# Nanobody substitutions against a 4-fold beta flower domain-containing protein

The target was a 4-fold beta flower domain-containing protein from Chloroflexota.

Target sequence, possibly one domain of the protein: MRGLIDRKGEQIGYFVGDKLYTMDGEYTGRLEGEYIVNLAGERVWRVVGQGVYSLDQSETIGYISGAPLEHDD

Starting nanobody (VHH), numbered sequentially along the chain: QVQLQESGGGTVQPGGSLKLSCSAAPELFSLRSFAGWFRQAPGQEREFVAGILGLLNNTYYADSVKGRFTISRDNAMNAVYLQMNSVKAEDTAVYYCAAKRSLRRSYSPESFDYWGQGTQVTVSS

Predicted structure:
């Protein structure tokens, strides 16, 4: 599972596939393309590589950690 | 001790609008917090009105207020707001701001760690 890590290095959620959960296991959002969206479908954060940023990229929210995605390379 | 402080209560006519504010210490405004509003009318149990989750700002409403009330927050001001529109007599109550440093979604008053003193909202014709 890939973790969502804040700026202070604390895990604040985790992904199962493209679904984002709180550390208590509540579904709270999802990855949609290069964005993380909330339950209302609103784009809240932008994902660039493993980095997670505000929509205008003026703030770093954190990063997505976890095992590398395995590719046939 | 971390405290929440409500403001904006008062008397409003049926069908009118009122905006409540709750200011909080900065540590209650994290991605790992859930903040919201409860209300209590005389002779009633304290009931959940609306909540906002710090992670992704998901919002939640009691059925009795959906479509009429809007919760929001302002990270720069460390504030949570309740915009009350189309108010009804049954909205008369003391409104409490509440928060917890948990992402667990529970509407039970017992699950909230921090409370304001309350602000009276009276809907009268």
């Amino acid at each position: 599972m890939r973790g969502l890590i804040d700026r202070k290095g604390e895990q604040i959620g985790y992904f199962v596939g493209d679904k984002l959960y709180t550390m208590d296991g509540e579904y709270t959002g999802r990855l949609e393309g290069e964005y993380i969206v909330n339950l209302a479908g609103e784009r809240v954060w932008r994902v660039v590589g493993q980095g997670v940023y505000s929509l205008d990229q003026s703030e770093t929210i954190g990063y997505i950690s976890g095992a590398p995605l395995e590719h046939d390379d | 001790q971390v405290q929440l402080q409500e403001s904006g209560g008062g008397t409003v006519q049926p069908g009118g609008s009122l905006k409540l504010s709750c200011s909080a210490a900065p540590e209650l405004f994290s991605l790992r917090s859930f903040a919201g509003w409860f209300r209590q009318a005389p002779g009633q149990e304290r009931e959940f009105v609306a909540g906002i989750l710090g992670l992704l700002n998901n919002t939640y409403y009691a059925d009795s207020v959906k479509g009429r009330f809007t919760i929001s927050r302002d990270n720069a001001m460390n504030a949570v707001y309740l915009q009350m529109n189309s108010v009804k007599a049954e909205d008369t109550a003391v409104y409490y701001c509440a928060a917890k440093r948990s992402l667990r979604r529970s509407y039970s008053p017992e699950s909230f760690d921090y409370w304001g003193q309350g602000t009276q909202v009276t809907v009268s014709s």

All structures and changes in binding described here came from computation, not measurement.

## Candidate 1

The nanobody's Arg32 was changed to Leu and its Leu56 to Phe. Arg32, in CDR1, had formed a salt bridge with target Glu10 and packed against Ile12. Leu56, in CDR2, had nestled among target Thr28, Ile36, Asn38, Val44 and Trp45, with a backbone hydrogen bond to Asn38.

In the prediction, the pair appeared to impair binding severely. No reliable bound structure emerged. Leucine cannot form a salt bridge, and phenylalanine may have been too bulky for the site, so either could have been responsible.

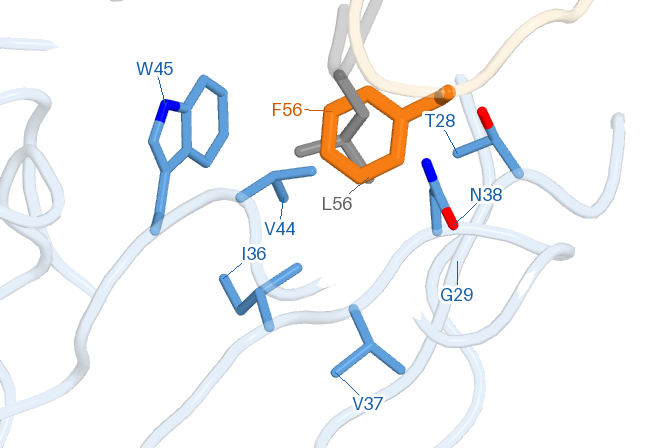
Leu56 to Phe near target Thr28, Ile36, Val44 and Trp45, with the old side chain gray, the new one orange and target residues blue. Throughout, dashed lines are the polar contacts of just the one model drawn; some don't hold up in repeat predictions, and the text doesn't count them.

## Candidate 2

Three substitutions were made around CDR2: Asn57 to Trp, Asn58 to Val and Tyr60 to Ser. Asn57 and Tyr60 had only grazed target Asn38 and Leu39, respectively. Asn58 had hydrogen-bonded to target Thr28 and to the backbones of Thr28 and Leu39, while packing on Leu39.

The predicted effect on binding was strongly detrimental, and the nanobody could not be placed with confidence. Valine has no amide to continue the hydrogen bonds of Asn58, a plausible cause, although the large Trp57 could also have interfered.

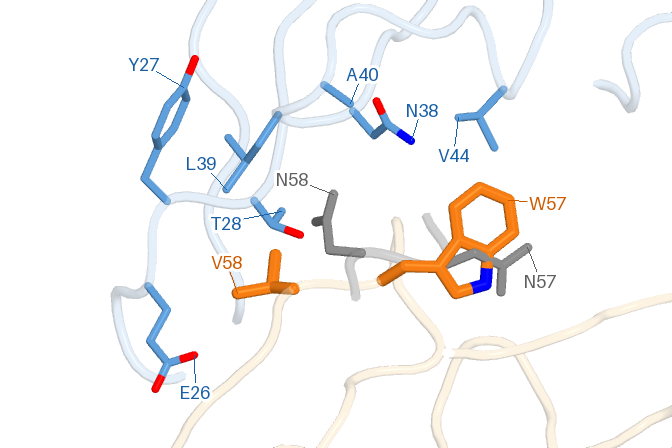
Asn58 to Val and Asn57 to Trp beside target Thr28, Asn38 and Leu39.

## Candidate 3

This candidate combined Leu31 to Phe, Leu53 to Asp and Leu56 to Arg. Leu31, in CDR1, had packed on target Ile12 and Trp45. In CDR2, Leu53 had brushed target Thr28, and Leu56 had occupied the site beside Ile36, Val44 and Trp45.

With the starting design as the baseline, the set sharply lowered predicted affinity. The bound arrangement was uncertain, but placing a charged arginine among mostly nonpolar side chains was probably costly.

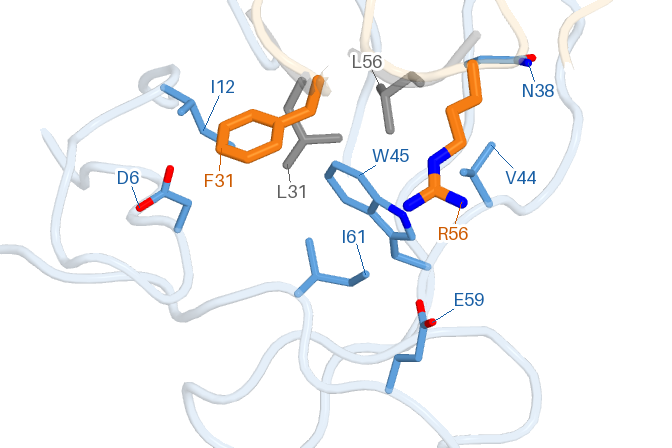
Leu56 to Arg and Leu31 to Phe, overlaid on the earlier design's pose, near target Ile12, Val44 and Trp45.

## Candidate 4

The substitutions were Leu31 to Ile, Asn57 to Gly and, in CDR3, Ser106 to Asp. Leu31 had rested on target Ile12 and Trp45, Asn57 had grazed target Asn38, and Ser106 had made no lasting contact.

Together they appeared to improve modelled binding, and all three were carried forward. Ile31 only brushed target Asp6, Ile12, Trp45 and Ile61, Gly57 still grazed Asn38, and Asp106 stayed clear. The nanobody's Arg105, however, now packed on target Glu26. Glycine may have eased the CDR2 turn, or Asp106 may have repositioned its neighbor, but no substitution was tested alone.

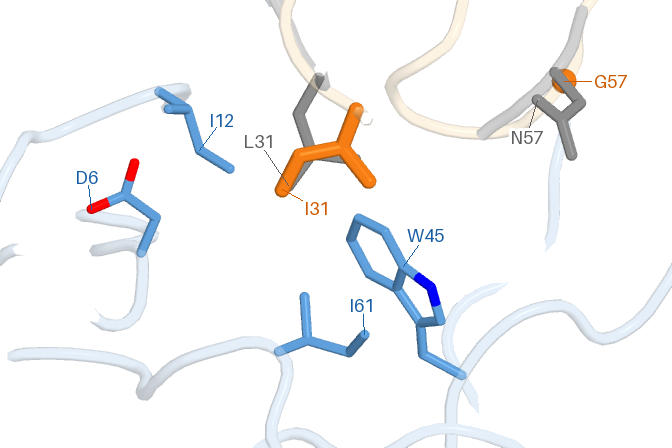
Leu31 to Ile and Asn57 to Gly, shown with target Asp6, Ile12, Trp45 and Ile61.

## Candidate 5

Leu55 to Trp, Gly57 to Arg, Asn58 to Lys and Leu103 to Glu were introduced together. In CDR2, Leu55 had packed on target Ile12 and Trp45, Gly57 had skimmed Asn38, and Asn58 had hydrogen-bonded to Thr28 and Leu39. Leu103, in CDR3, had lightly touched target Ile12 and Asp24.

Their effect on computed binding was very unfavorable, with no dependable model of the complex. Three larger side chains may have crowded CDR2, and Glu103 would have brought negative charge toward target Asp24.

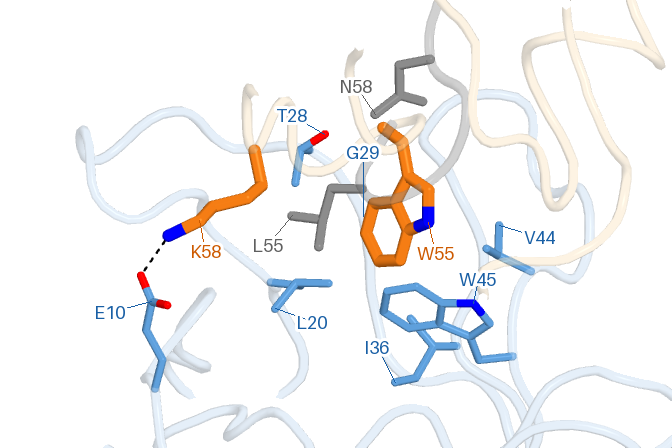
Leu55 to Trp and Asn58 to Lys near target Thr28, Ile36 and Trp45.

## Candidate 6

Leu56 was changed to Ser and Arg104 to Tyr. Leu56 had packed against target Leu20, Thr28, Ile36, Asn38, Val44 and Trp45. Arg104, in CDR3, had lain against target Asp24 and formed a salt bridge with it.

Relative to the best design so far, the pair greatly lowered predicted affinity and left the binding mode unresolved. Serine would probably leave the nonpolar site underfilled, and tyrosine lacks the charge to pair with Asp24.

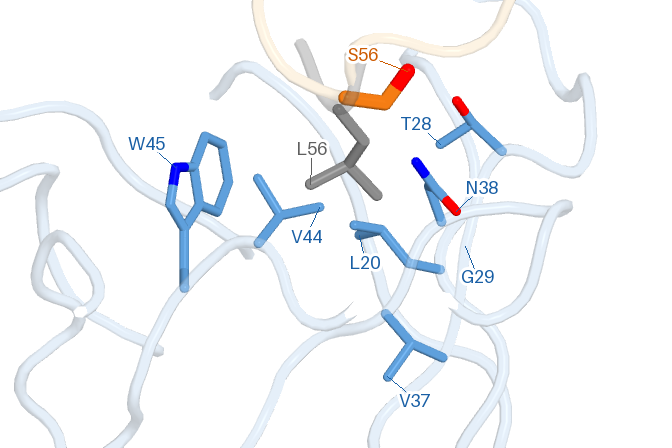
Leu56 to Ser, overlaid on the earlier design's pose, among target Leu20, Thr28, Val44 and Trp45.

## Candidate 7

This candidate carried Leu28 to Ile and Phe34 to Val in CDR1, Leu53 to Ser in CDR2, and Arg101 to Lys in CDR3. Only Leu53 had reached the target, making marginal contact with Thr28.

The set appeared to improve predicted binding, and all four substitutions were kept. None of the new residues touched the target consistently, so contacts did not explain the gain. An indirect effect on loop shape was possible.

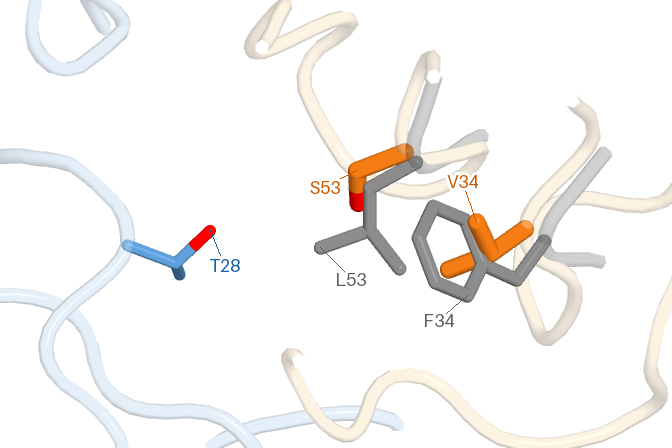
Leu53 to Ser and Phe34 to Val, shown with target Thr28.

## Candidate 8

Arg32 was changed to Lys and Leu103 to Ala. Arg32 had paired with target Glu10 and packed on Ile12, while Leu103 had just reached target Thr22 and Glu26.

The modelled effect on binding was detrimental. Lys32 kept the salt bridge and packed on target Glu10 and Ile12. Ala103 packed on target Thr22 and made a backbone hydrogen bond to Asp24. These contacts offered no obvious reason for the decline, though arginine's broader charged group may have suited the site better than lysine's amine.

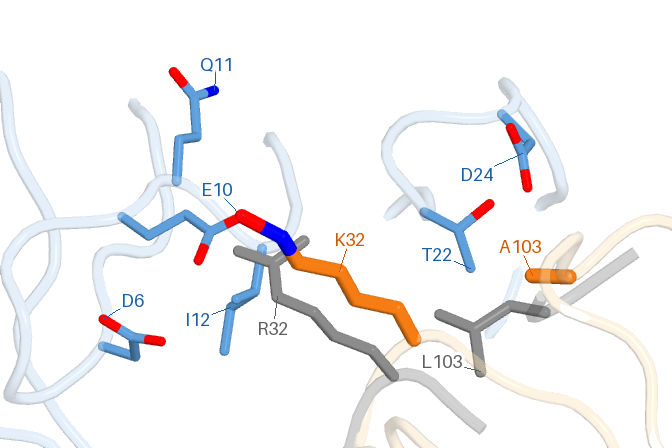
Arg32 to Lys and Leu103 to Ala near target Glu10, Ile12, Thr22 and Asp24.

## Candidate 9

Both substitutions fell in CDR2: Leu55 to Ser and Gly57 to Leu. Leu55 had packed on target Ile12 and Trp45, and Gly57 had sat at the edge of target Asn38.

Against the best design so far, they lowered computed affinity by a wide margin. Ser55 only skimmed target Thr28 and Trp45, and Leu57 made no more contact with Asn38 than glycine had. Lost hydrophobic packing at position 55 was a likely cause, perhaps compounded by a less flexible turn.

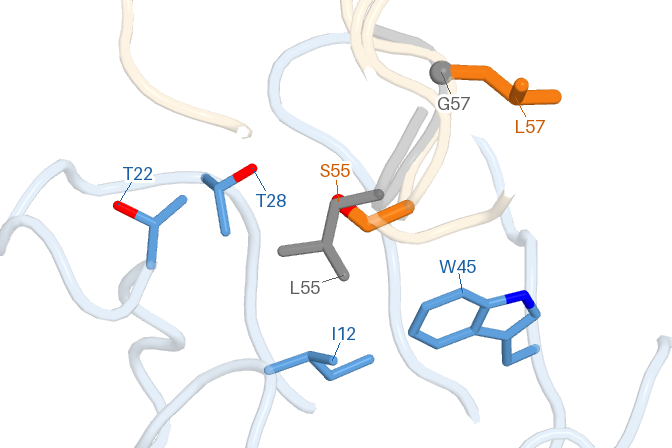
Leu55 to Ser and Gly57 to Leu, shown with target Ile12, Thr28 and Trp45.

## Candidate 10

Asn58 to Pro was paired with Tyr60 to Ile. Asn58 had supplied hydrogen bonds to target Thr28 and Leu39, whereas Tyr60 had only brushed Leu39.

These appeared to weaken predicted binding drastically, and no trustworthy pose was found. Proline cannot donate hydrogen bonds and restricts the backbone, which made it the likelier culprit.

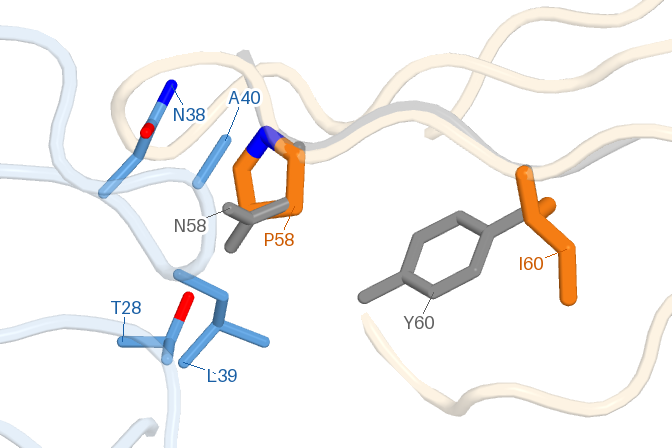
Asn58 to Pro and Tyr60 to Ile, overlaid on the earlier design's pose, beside target Thr28, Asn38 and Leu39.

## Candidate 11

The substitutions were Ile31 to Leu, Leu56 to Val, Tyr60 to Phe and Leu103 to Met. Ile31 had packed on target Trp45, and Leu56 had filled its site beside Ile36. Tyr60 had grazed target Leu39, and Leu103 had grazed Thr22 and Glu26.

Their combined effect on predicted binding was unfavorable. Val56 lost target Ile36 but kept the other contacts of that position, and Phe60 had no steady contact. Leu31 packed on target Ile12 and Trp45, while Met103 packed on Thr22 and made a backbone hydrogen bond to Asp24. The nanobody's Arg105 also gained a hydrogen bond to the backbone of target Tyr27. The shorter reach of valine may have outweighed these additions.

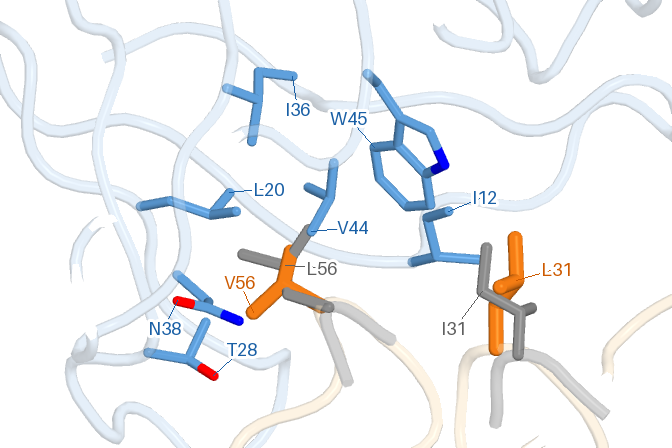
Leu56 to Val and Ile31 to Leu near target Ile12, Ile36, Val44 and Trp45.

## Candidate 12

Three arginines were replaced: Arg32 to Lys, Arg104 to Ile and Arg105 to Glu. They had packed on the target and formed salt bridges with its Glu10, Asp24 and Glu26, respectively.

With the best design so far as the baseline, the set lowered expected affinity. Lys32 held its salt bridge but no longer packed on target Ile12, and Ile104 kept only packing on Asp24. Glu105 packed on target Glu26 and made a backbone hydrogen bond to it, but brought like charges together. Poorer charge matching probably contributed.

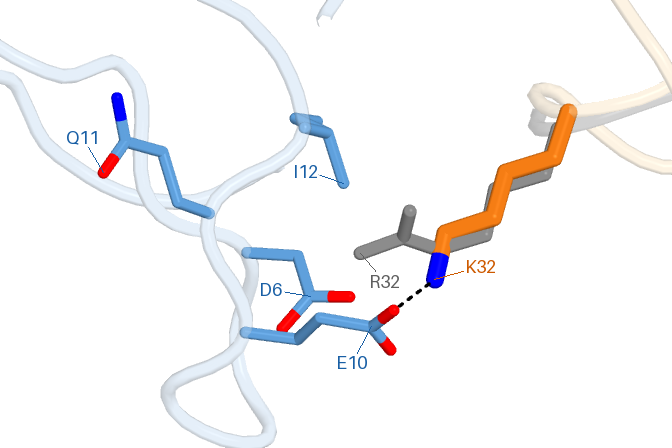
Arg32 to Lys beside target Asp6, Glu10 and Ile12.

## Candidate 13

Tyr107 was changed to Phe and Ser111 to Ala, each removing a hydroxyl from CDR3. Neither original residue had maintained contact with the target.

The pair appeared to improve computed binding and was carried forward. The new residues also stayed off the target, but the nanobody's Arg105 gained a hydrogen bond to the backbone of target Tyr27. The loop may have settled more favorably, although the same bond had not rescued candidate 11.

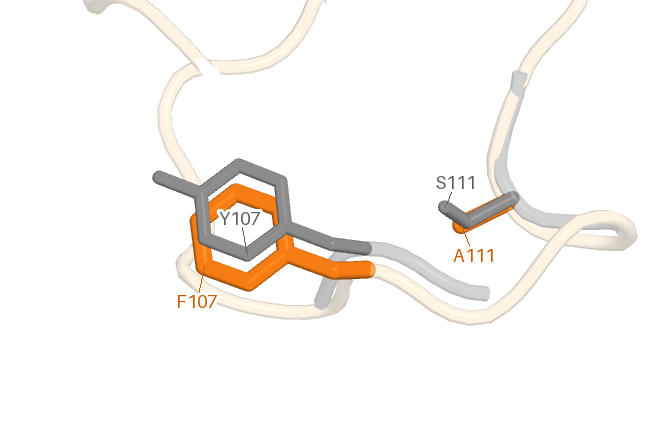
Tyr107 to Phe and Ser111 to Ala, with no target residue near enough to be drawn.

## Candidate 14

This candidate combined Leu56 to Ser with Asn58 to Gly. Leu56 had packed in the site lined by target Ile36, Val44 and Trp45, and Asn58 had hydrogen-bonded to target Thr28 and Leu39.

The predicted effect on binding was highly detrimental, and the model gave no credible placement. Shrinking both side chains presumably stripped CDR2 of nonpolar packing and polar anchoring at once.

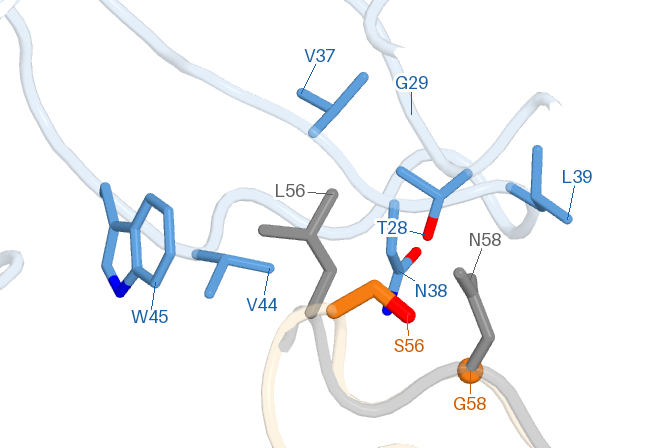
Leu56 to Ser and Asn58 to Gly, overlaid on the earlier design's pose, near target Thr28, Leu39 and Trp45.

## Candidate 15

Arg32 was changed to His and Leu56 to Met. Arg32 had by now formed salt bridges with both target Asp6 and Glu10, besides packing on Ile12. Leu56 had held its usual site.

Compared with the best design so far, the pair steeply lowered modelled affinity. His32 kept only the packing on target Ile12, and the nanobody's Arg105 lost its bond to target Tyr27. Met56 retained leucine's contacts and added target Leu20 and Val37. Histidine is mostly uncharged at neutral pH, so the missing salt bridges were a likely cause, though methionine may also have fitted less well.

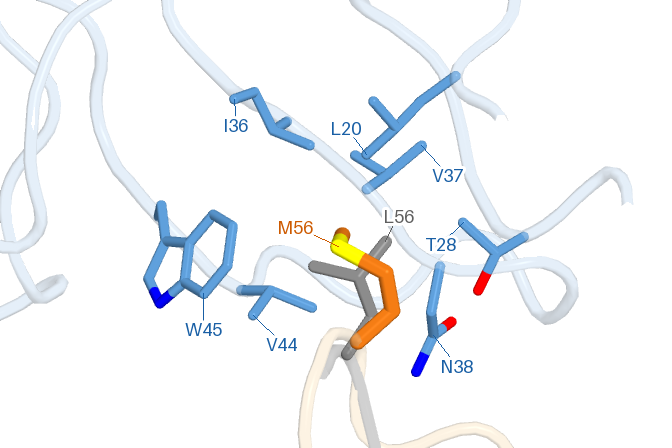
Leu56 to Met among target Leu20, Ile36, Val37, Val44 and Trp45.

## Candidate 16

The substitutions were Leu55 to Arg, Leu56 to Arg and Leu103 to Met. Leu55 had packed on target Ile12 and Trp45, Leu56 in the adjoining site, and Leu103 on target Thr22.

They appeared to impair predicted binding heavily, and no convincing complex was obtained. Despite the target's nearby acidic residues, the surface under positions 55 and 56 was largely hydrophobic and probably could not accommodate buried charges.

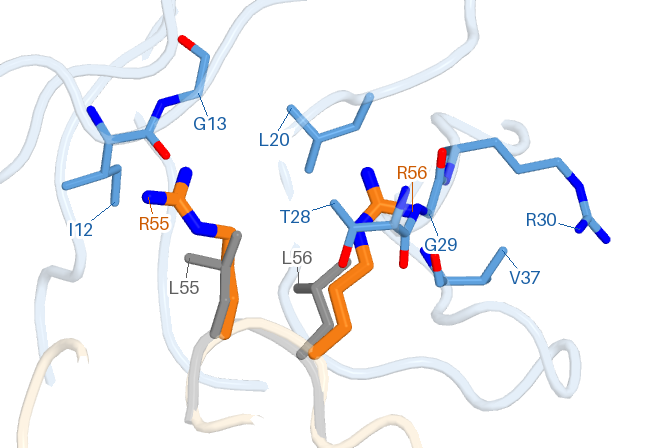
Leu56 to Arg and Leu55 to Arg, overlaid on the earlier design's pose, near target Ile12, Leu20 and Thr28.

## Candidate 17

Ile31 to Leu was combined with Leu56 to Phe. Ile31 had leaned on target Trp45, and Leu56 had packed against Thr28, Ile36, Asn38, Val44 and Trp45.

The effect on computed binding was strongly unfavorable. Leu31 added target Ile12, while Phe56 kept the earlier contacts and also reached target Leu4, Leu20 and Gly29. The wider contact may have reflected crowding by the ring rather than a better fit, although the change at position 31 could not be ruled out.

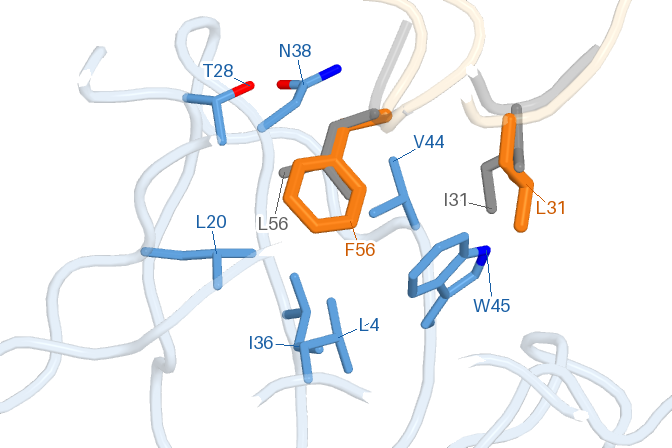
Leu56 to Phe and Ile31 to Leu near target Leu4, Leu20, Ile36 and Trp45.

## Candidate 18

This candidate carried Ile31 to Val, Arg104 to Ser and Arg105 to Phe. Ile31 had packed on target Trp45. The arginines had formed salt bridges with target Asp24 and Glu26, respectively, and Arg105 had also bonded to the Tyr27 backbone.

Set against the best design so far, the substitutions greatly lowered predicted affinity. Val31 still packed on target Trp45, but Ser104 only brushed Asp24 and Glu26. Phe105 retained just the packing and backbone hydrogen bond with target Glu26. Losing both salt bridges was the most plausible explanation.

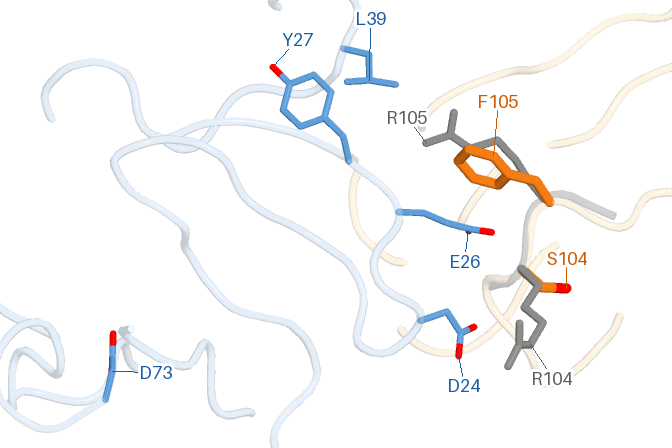
Arg105 to Phe and Arg104 to Ser beside target Asp24, Glu26 and Tyr27.

## The final design and what the predictions favored

Candidate 13 was the best overall, with a confidently modelled interface and much better predicted binding than the starting nanobody. It combined Leu28 to Ile, Leu31 to Ile, Phe34 to Val, Leu53 to Ser, Asn57 to Gly, Arg101 to Lys, Ser106 to Asp, Tyr107 to Phe and Ser111 to Ala.

Final sequence: QVQLQESGGGTVQPGGSLKLSCSAAPEIFSIRSVAGWFRQAPGQEREFVAGISGLLGNTYYADSVKGRFTISRDNAMNAVYLQMNSVKAEDTAVYYCAAKKSLRRDFSPEAFDYWGQGTQVTVSS

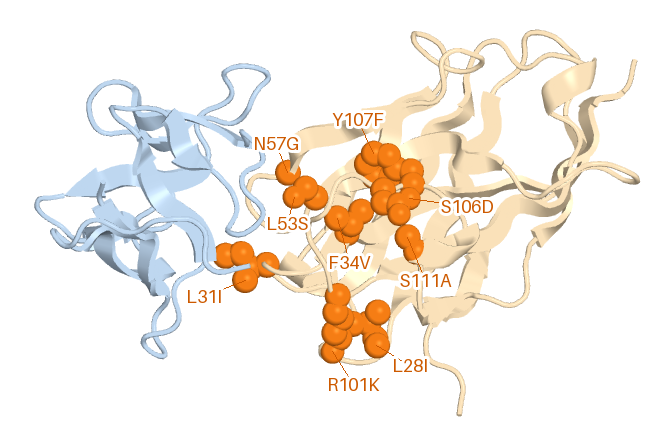
The final complex, with the target pale blue, the nanobody pale orange and side chains that differ from the start as orange spheres.

Because substitutions always came in groups, the preferences at individual positions remained inferences. At the center, the predictions favored medium-sized aliphatic side chains: the nanobody's Ile31 on target Trp45, Leu55 on Ile12 and Trp45, and Leu56 against Ile36, Val44 and Trp45. Beside them, they favored the amide of Asn58 for hydrogen bonding to target Thr28 and Leu39.

Around that center, they favored arginines facing the target's acidic residues: Arg32 for Asp6 and Glu10, Arg104 for Asp24, and Arg105 for Glu26 and the Tyr27 backbone. The nanobody's Leu103 added packing on target Thr22.

Predicted gains came from changes at the margins or away from the interface that left these anchors in place. The changes to avoid, on these predictions, were aromatic, charged or small side chains at nanobody positions 55 and 56, replacement of Asn58, and removal or reversal of the positive charges at positions 32, 104 and 105.